# Mutating a minibinder against a Streptomyces leucine-rich repeat protein

The surface covered by the binder lay near the start of the target chain, a leucine-rich repeat (LRR) protein from Streptomyces. It consisted of an exposed β-strand and neighbouring loops rich in nonpolar residues. The binder was a 65-residue miniprotein.

Target sequence: MPLADLPALWRLGLRNLAADRLSGIAAHPGVTHLTVTGRQPLVLDGLRAWKSLKELEVSEPAAFDDALDALREHSRISVLGLTAFPWARRPTRPAAVPTIRELSVQAPDHGGDLGVLRPLFPGVTHLRLDASARRVLDLTPLHSWPGLRVQVNGLTRGRLIGAEELGDRLNASPG

Starting binder sequence: MRLSRYRYRLSRPDGVEAELEARLSERDAGAFERNVGRVLLYILDPDDPDADPPDDVTVTRERLD

Modelled complex:
Amino acid sequence: MPLADLPALWRLGLRNLAADRLSGIAAHPGVTHLTVTGRQPLVLDGLRAWKSLKELEVSEPAAFDDALDALREHSRISVLGLTAFPWARRPTRPAAVPTIRELSVQAPDHGGDLGVLRPLFPGVTHLRLDASARRVLDLTPLHSWPGLRVQVNGLTRGRLIGAEELGDRLNASPG
Amino acid sequence: MRLSRYRYRLSRPDGVEAELEARLSERDAGAFERNVGRVLLYILDPDDPDADPPDDVTVTRERLD
Repeated sequence: MPLADLPALWRLGLRNLAADRLSGIAAHPGVTHLTVTGRQPLVLDGLRAWKSLKELEVSEPAAFDDALDALREHSRISVLGLTAFPWARRPTRPAAVPTIRELSVQAPDHGGDLGVLRPLFPGVTHLRLDASARRVLDLTPLHSWPGLRVQVNGLTRGRLIGAEELGDRLNASPG
Repeated sequence: MRLSRYRYRLSRPDGVEAELEARLSERDAGAFERNVGRVLLYILDPDDPDADPPDDVTVTRERLD
């Protein structure tokens, strides 16, 4: 039974895949929520074939510039999760993806800079940070991001530098 | 005919896992469960859409609403 014969399917999660590219699996026209985690970074080629996709989670995108291009070209994706976000990398070409509204990422190590996110995802209004592997997180780069709501999981407010300035825009849960 | 939301979890011995959610009648949810191993095989190898599903895939079904 081909995947396209299942029109009622709306969410698909795949874990521990050997595939290194998204085009290596069958796209589904009706799936709105896709989670793909694999054994290696994933090239996001063929993303446009997922015509109804609104939410995407991947563990680690391969070819960061190309992944950003793919996300920008697929204008319907508004919720993005990148659990292995490449905090040390910068795009080598113009790379903004303005259609992402909600972003979920693993928080950077102590020396990482949350300020890299706004140029990449200027339309984000809700940021979720998984800080469960961190001892402290510096939120001060987010002070200049107007209206941003922030959820931090895995650390209490006492471990969050700059938390007071975010006020009620910040929700922190110890995990 | 009333539609409900169902979640299917599949595990393969090689460690690949899948989670699928669909809106189905109760009758169709049973039919989907019988076919979901074939669906997973097609997802993972779309160039062989007629392959038989392996016997060692485990499947669970849960109604969400």

All structures and binding outcomes here were predicted by computer, not measured.

The binder's second strand ran alongside target W10 to R15, joined by backbone hydrogen bonds. Its helix rested against target M1, P2, L3, L6, L12 and A26. Each trial mutated the best binder so far, called the parent.

## Trial 1: G15→S and E21→M

The G15→S, E21→M variant was predicted to bind on par with the parent, which was retained. In the binder's second strand, M21 kept glutamate's backbone bonds and packing with target W10 and R11 but gave up the salt bridge to R11. Binder S15 lost glycine's backbone bond to target N16. Other contacts came and went, so gains and losses may have cancelled.

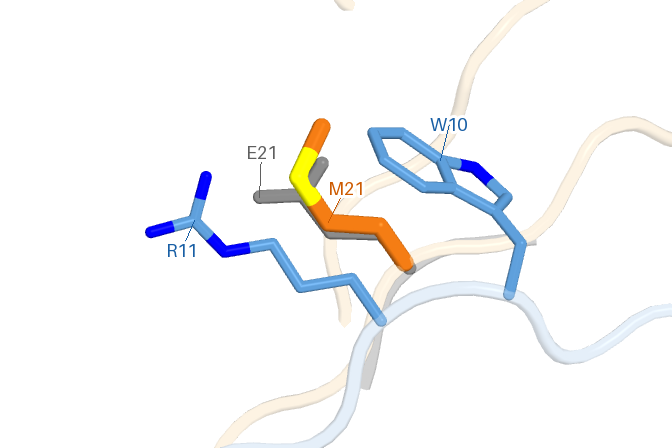
E21→M beside target W10 and R11, with the old side chain gray, the new one orange and target residues blue. Dashes in these pictures mark polar contacts in a single prediction; a bond that most other predictions lack is treated as absent in the text.

## Trial 2: V16→T and A18→L

Against the parent, V16→T with A18→L gave far weaker predicted binding and was discarded. Binder A18 had only grazed the target strand, whereas leucine packed against target L12 and L14. Binder T16, however, lost valine's packing on target L17. A hydroxyl beside that leucine or crowding at binder position 18 could have been responsible.

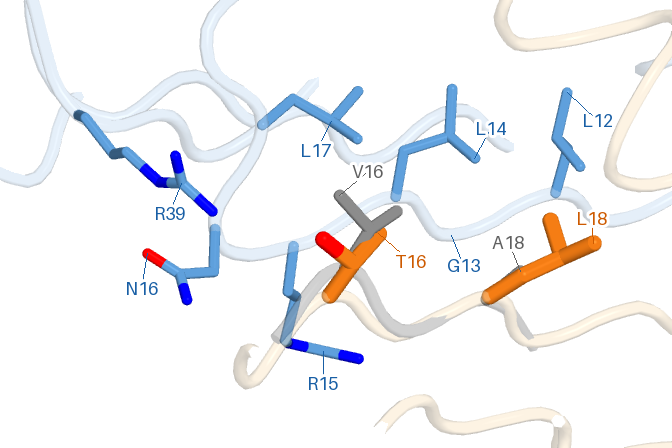
V16→T and A18→L with target L12 through L17 and R39.

## Trial 3: V16→I

The predicted consequence of V16→I for complex formation was a gain, and the variant became the parent. Both side chains reached from the second strand to target L17. Isoleucine keeps valine's strand-favoring β-branch and adds one carbon, so it plausibly filled the same hydrophobic contact more fully.

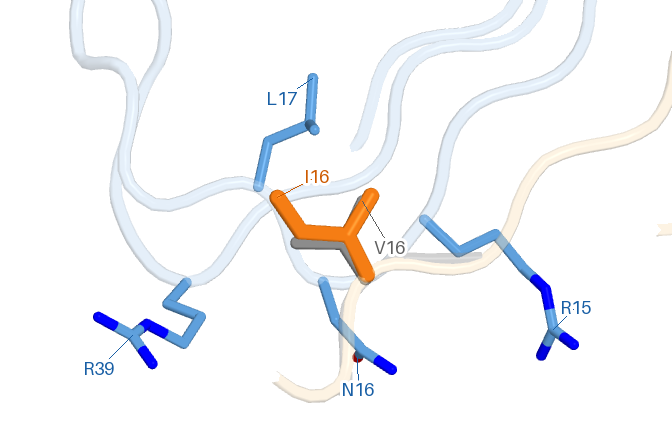
V16→I with target R15, N16, L17 and R39.

## Trial 4: E19→N

E19→N left computed affinity about as it was and was not kept. Both residues paired with target G13 through the backbone, midway along the binder's second strand. Because that bond uses no side-chain atoms, a shorter, uncharged residue could apparently serve equally well.

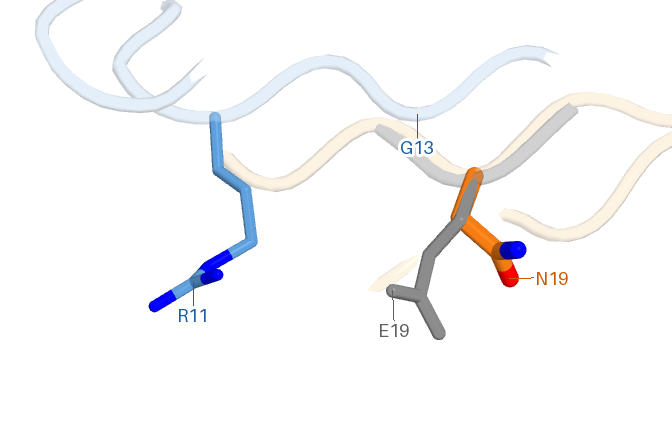
E19→N near target R11 and G13.

## Trial 5: A22→Y

A22→Y greatly weakened modelled binding and was dropped. Alanine, late in the second strand, had touched target A8, while tyrosine reached L6 and L9 as well. Yet two backbone bonds disappeared, from binder E21 to target W10 and from binder R23 to target A8. In this parent, fitting the ring seemingly cost more in strand pairing than it returned in packing.

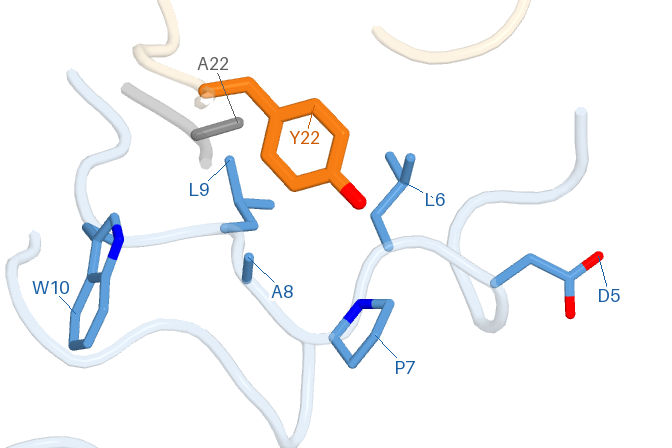
A22→Y with target D5 through W10.

## Trial 6: E19→Q and R23→T

With E19→Q and R23→T made together, binding was expected to improve, and both were carried forward. These strand positions kept their backbone bonds to target G13 and A8, respectively, although threonine lacked arginine's packing on target W10. The contacts did not explain the gain. Threonine's preference for strands may have helped, but this trial could not divide the credit.

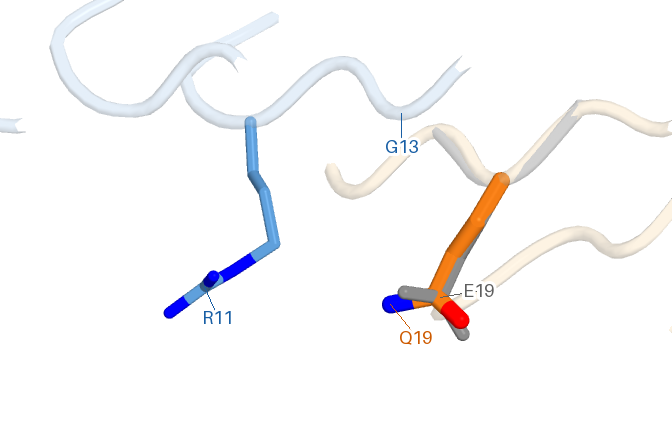
E19→Q near target R11 and G13.

## Trial 7: A18→D

The A18→D variant was predicted to bind far more weakly than the parent and was rejected. Alanine had lain in light contact with target G13 and L14. The variant could not be placed reliably on the target, so its contacts were unknown. Aspartate favors strands poorly, and burying its charge near target L14 would probably have been costly.

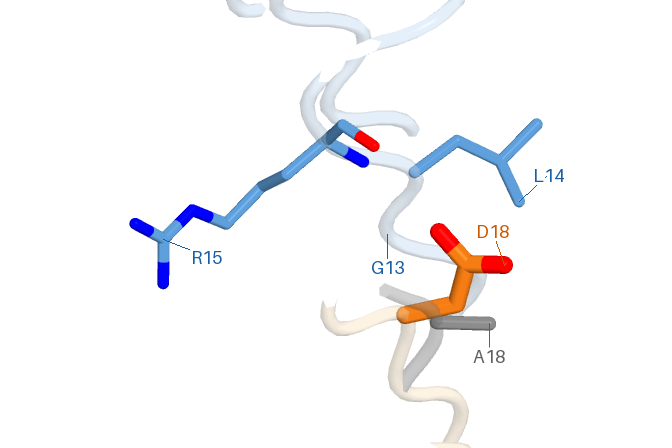
A18→D laid onto the parent's pose, with target G13, L14 and R15.

## Trial 8: A22→V

Compared with the parent, A22→V was roughly equivalent in predicted binding, so alanine stayed. Valine preserved the contact with target A8 and added one with L9. This end of the binder strand apparently had room for a slightly larger nonpolar group but gained little from it.

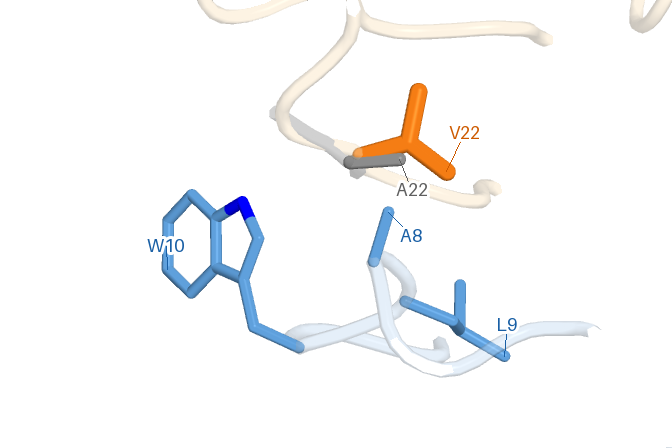
A22→V with target A8, L9 and W10.

## Trial 9: E21→I

For E21→I, the computed effect on complex formation was a large loss, and the parent stood. Isoleucine retained the backbone bonds and packing with target W10 and R11, without the salt bridge. Lost charge was probably not the whole explanation, since methionine had been tolerated alongside G15→S. A β-branched side chain may have fitted these two large target residues less well.

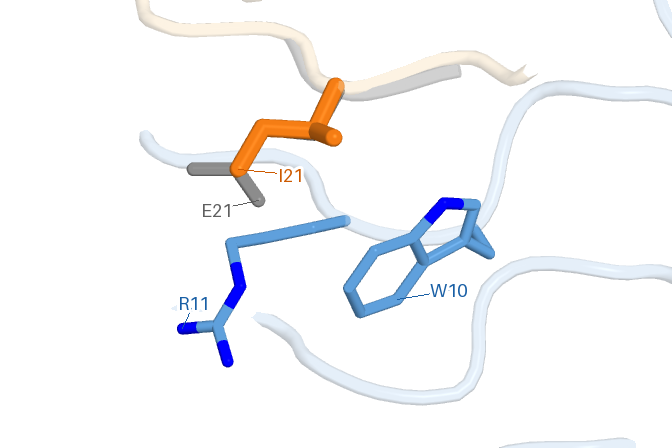
E21→I beside target W10 and R11.

## Trial 10: Y42→F

Y42→F left predicted affinity essentially unchanged and was not adopted. From the binder's helix, tyrosine had contacted target P2, L3 and A26, and phenylalanine kept the latter two. Neither the hydroxyl nor the contact with target P2 appeared to contribute much.

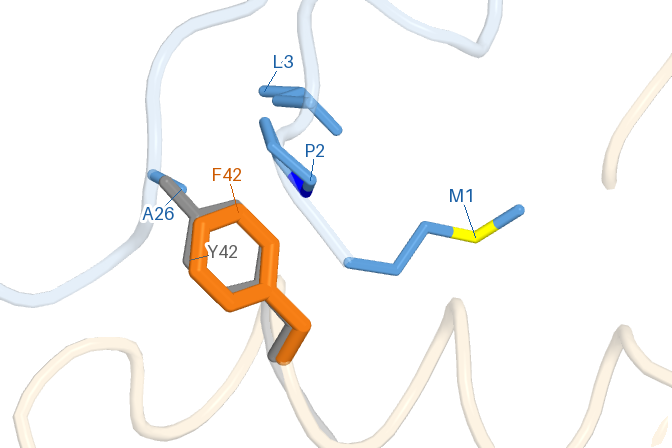
Y42→F among target M1, P2, L3 and A26.

## Trial 11: T23→R and Y42→N

Together, T23→R and Y42→N sharply weakened modelled binding and were discarded. The restored arginine kept the strand's backbone bond to target A8. On the helix, N42 hydrogen-bonded to the backbone of target M1 and still touched P2, but lost L3 and A26. Binder A22, I43 and P46 also lost packing on target A8, L12 and A26, respectively, suggesting a widespread loosening.

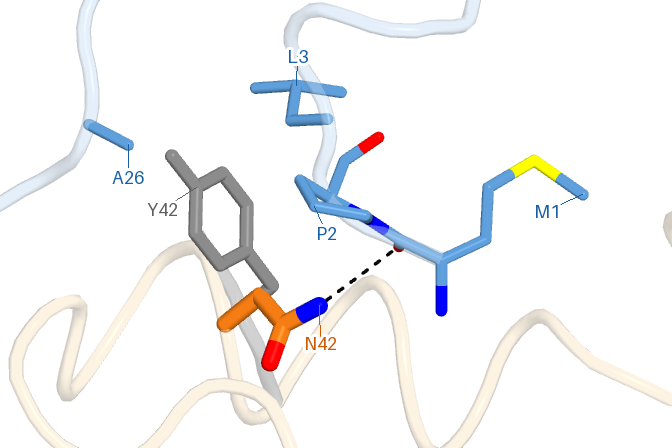
Y42→N in the double variant, with target M1, P2, L3 and A26.

## Trial 12: Y42→N

With Y42→N alone, binding was expected to be largely untouched, and the parent remained. Asparagine only brushed target L3 and A26, so tyrosine's packing seemed dispensable here. This variant differed from the previous one only at binder position 23, which implied that threonine was preferable to arginine there, at least when the helix lacked this ring.

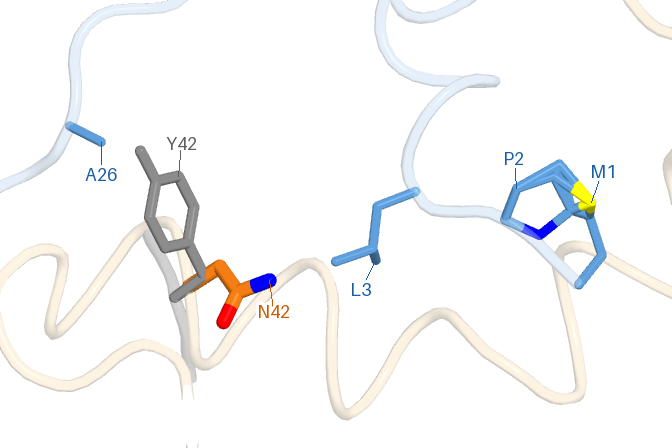
Y42→N alone, with target M1, P2, L3 and A26.

## Trial 13: E21→Y

The E21→Y variant was predicted to bind more strongly than the parent and replaced it. Tyrosine gave up the salt bridge but maintained the backbone bonds and packing with target W10 and R11, while binder T23 gained a hydrogen bond to target W10. An aromatic ring can lie against both an indole and a guanidinium group, which may explain why it fared better than methionine or isoleucine.

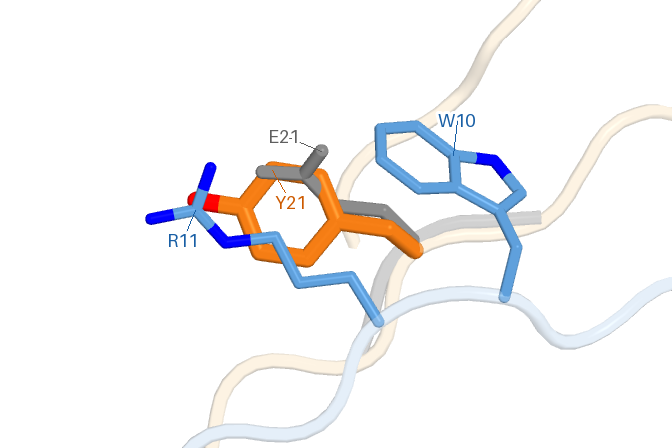
E21→Y beside target W10 and R11.

## Trial 14: G30→E and T60→E

Set against the parent, G30→E with T60→E was about equal in computed binding, and neither was kept. Binder position 30 lay in the helix and position 60 in the third strand. Neither engaged the target consistently before or after mutation, so the added charges presumably faced solvent.

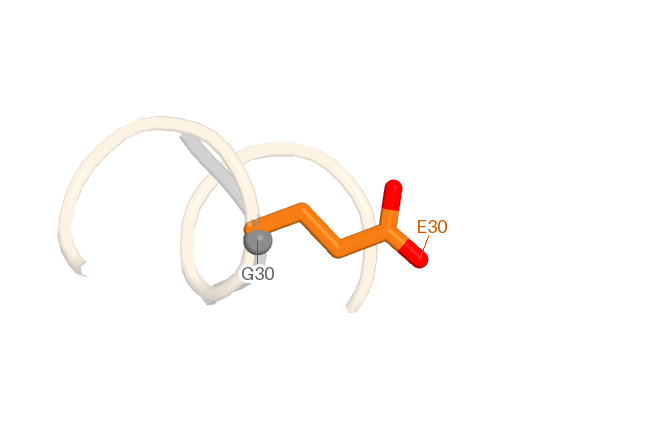
G30→E, with no target residue close enough to be drawn.

## Trial 15: R9→S and S25→T

R9→S with S25→T made no clear difference to predicted complex formation, and the parent was retained. These binder positions, in the first strand and a loop, had no lasting target contact in either design. Binder V39 picked up packing on target M1, without evident benefit.

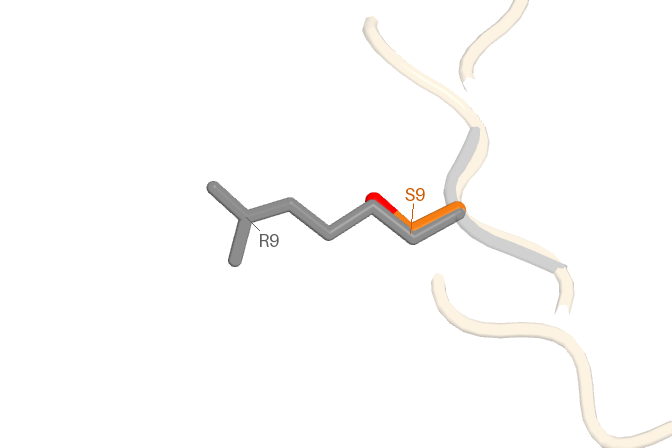
R9→S, with no target residue near enough to show.

## Trial 16: R12→L and A22→Y

R12→L with A22→Y left modelled affinity about where it was, and neither was carried forward. Binder position 12, in the first strand, stayed off the interface. Y22 extended alanine's contact with target A8 to P7 and L9, and binder L24 and F32 also gained target P7. In exchange, target A8 lost its backbone bond to binder T23 and its packing with binder L24, and binder Y42 left target L3.

Tyrosine thus disturbed strand pairing again, though the backbone bond to target W10 survived. The milder outcome than in trial 5 could have reflected R12→L or the mutations adopted in between.

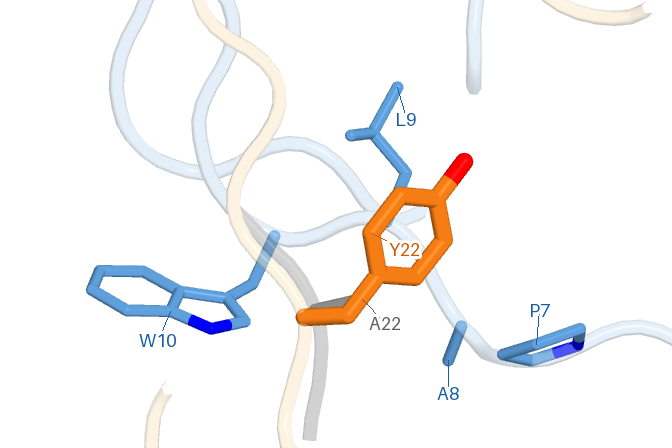
A22→Y with target P7, A8, L9 and W10.

## Trial 17: I43→Y

With I43→Y, binding was expected to be severely compromised, so isoleucine stayed. From the helix, it had packed against target L3 and L12 and formed a backbone bond with target A26. Tyrosine lost all three interactions and merely rested on A26. The longer, flat side chain probably could not fit against the two leucines.

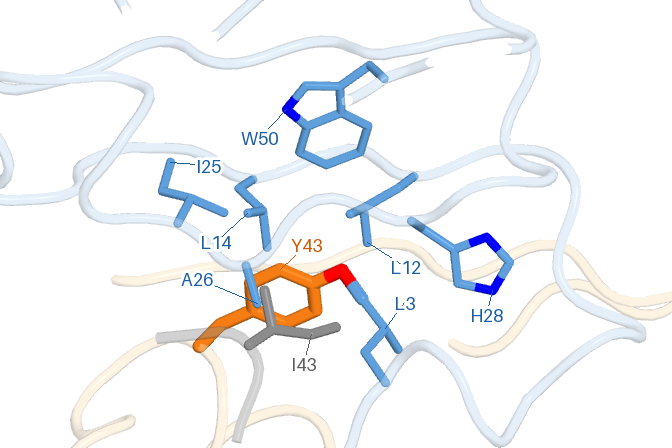
I43→Y with target L3, L12, L14, I25, A26, H28 and W50.

## Trial 18: G15→V and I16→T

The G15→V, I16→T variant was predicted to bind far more weakly than the parent and was rejected. Early in the second strand, V15 lost glycine's backbone bond to target N16. Binder T16 hydrogen-bonded to that residue's backbone but no longer packed on target L17. Both variants containing T16 lost this packing and fared poorly, although each carried a second mutation that could have contributed.

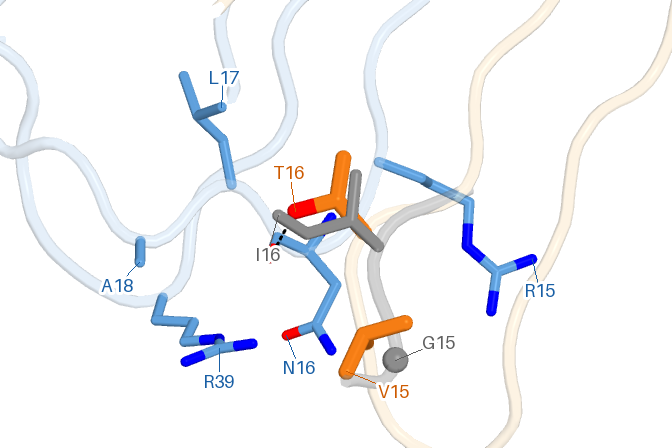
I16→T and G15→V with target R15 through A18 and R39.

## The final design

The best design came from trial 13 and carried V16→I, E19→Q, E21→Y and R23→T, all in the second strand. Its predicted binding was far better than that of the starting design, and its interface was modelled with confidence.

Final binder sequence: MRLSRYRYRLSRPDGIEAQLYATLSERDAGAFERNVGRVLLYILDPDDPDADPPDDVTVTRERLD

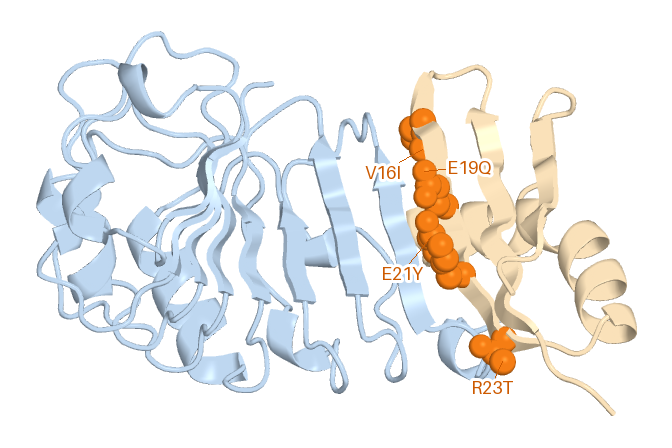
The final complex, with the target pale blue, the binder pale orange and side chains that differ from the start as orange spheres.

## What this target wants from a binder

The predictions favored an intact backbone pairing between the binder's second strand and target A8, W10, R11, G13 and R15. Along that binder strand, they preferred hydrophobic isoleucine at 16 against target L17, aromatic tyrosine at 21 against target W10 and R11, and threonine at 23, adopted together with glutamine at the tolerant position 19. On the helix, they favored aliphatic I43 against target L3 and L12, while position 42 was more forgiving. Binder E17 supplied a salt bridge to target R15, and binder L20, F32 and V39 supplied nonpolar packing, but these were never varied.

The predictions argued against aspartate at binder position 18, isoleucine at 21, tyrosine at 43, and R23 combined with N42. Less certainly, they favored keeping G15 and avoiding a polar residue at 16. Small side chains were the safer choice at 18 and 22, where extra packing never came with a predicted gain in binding.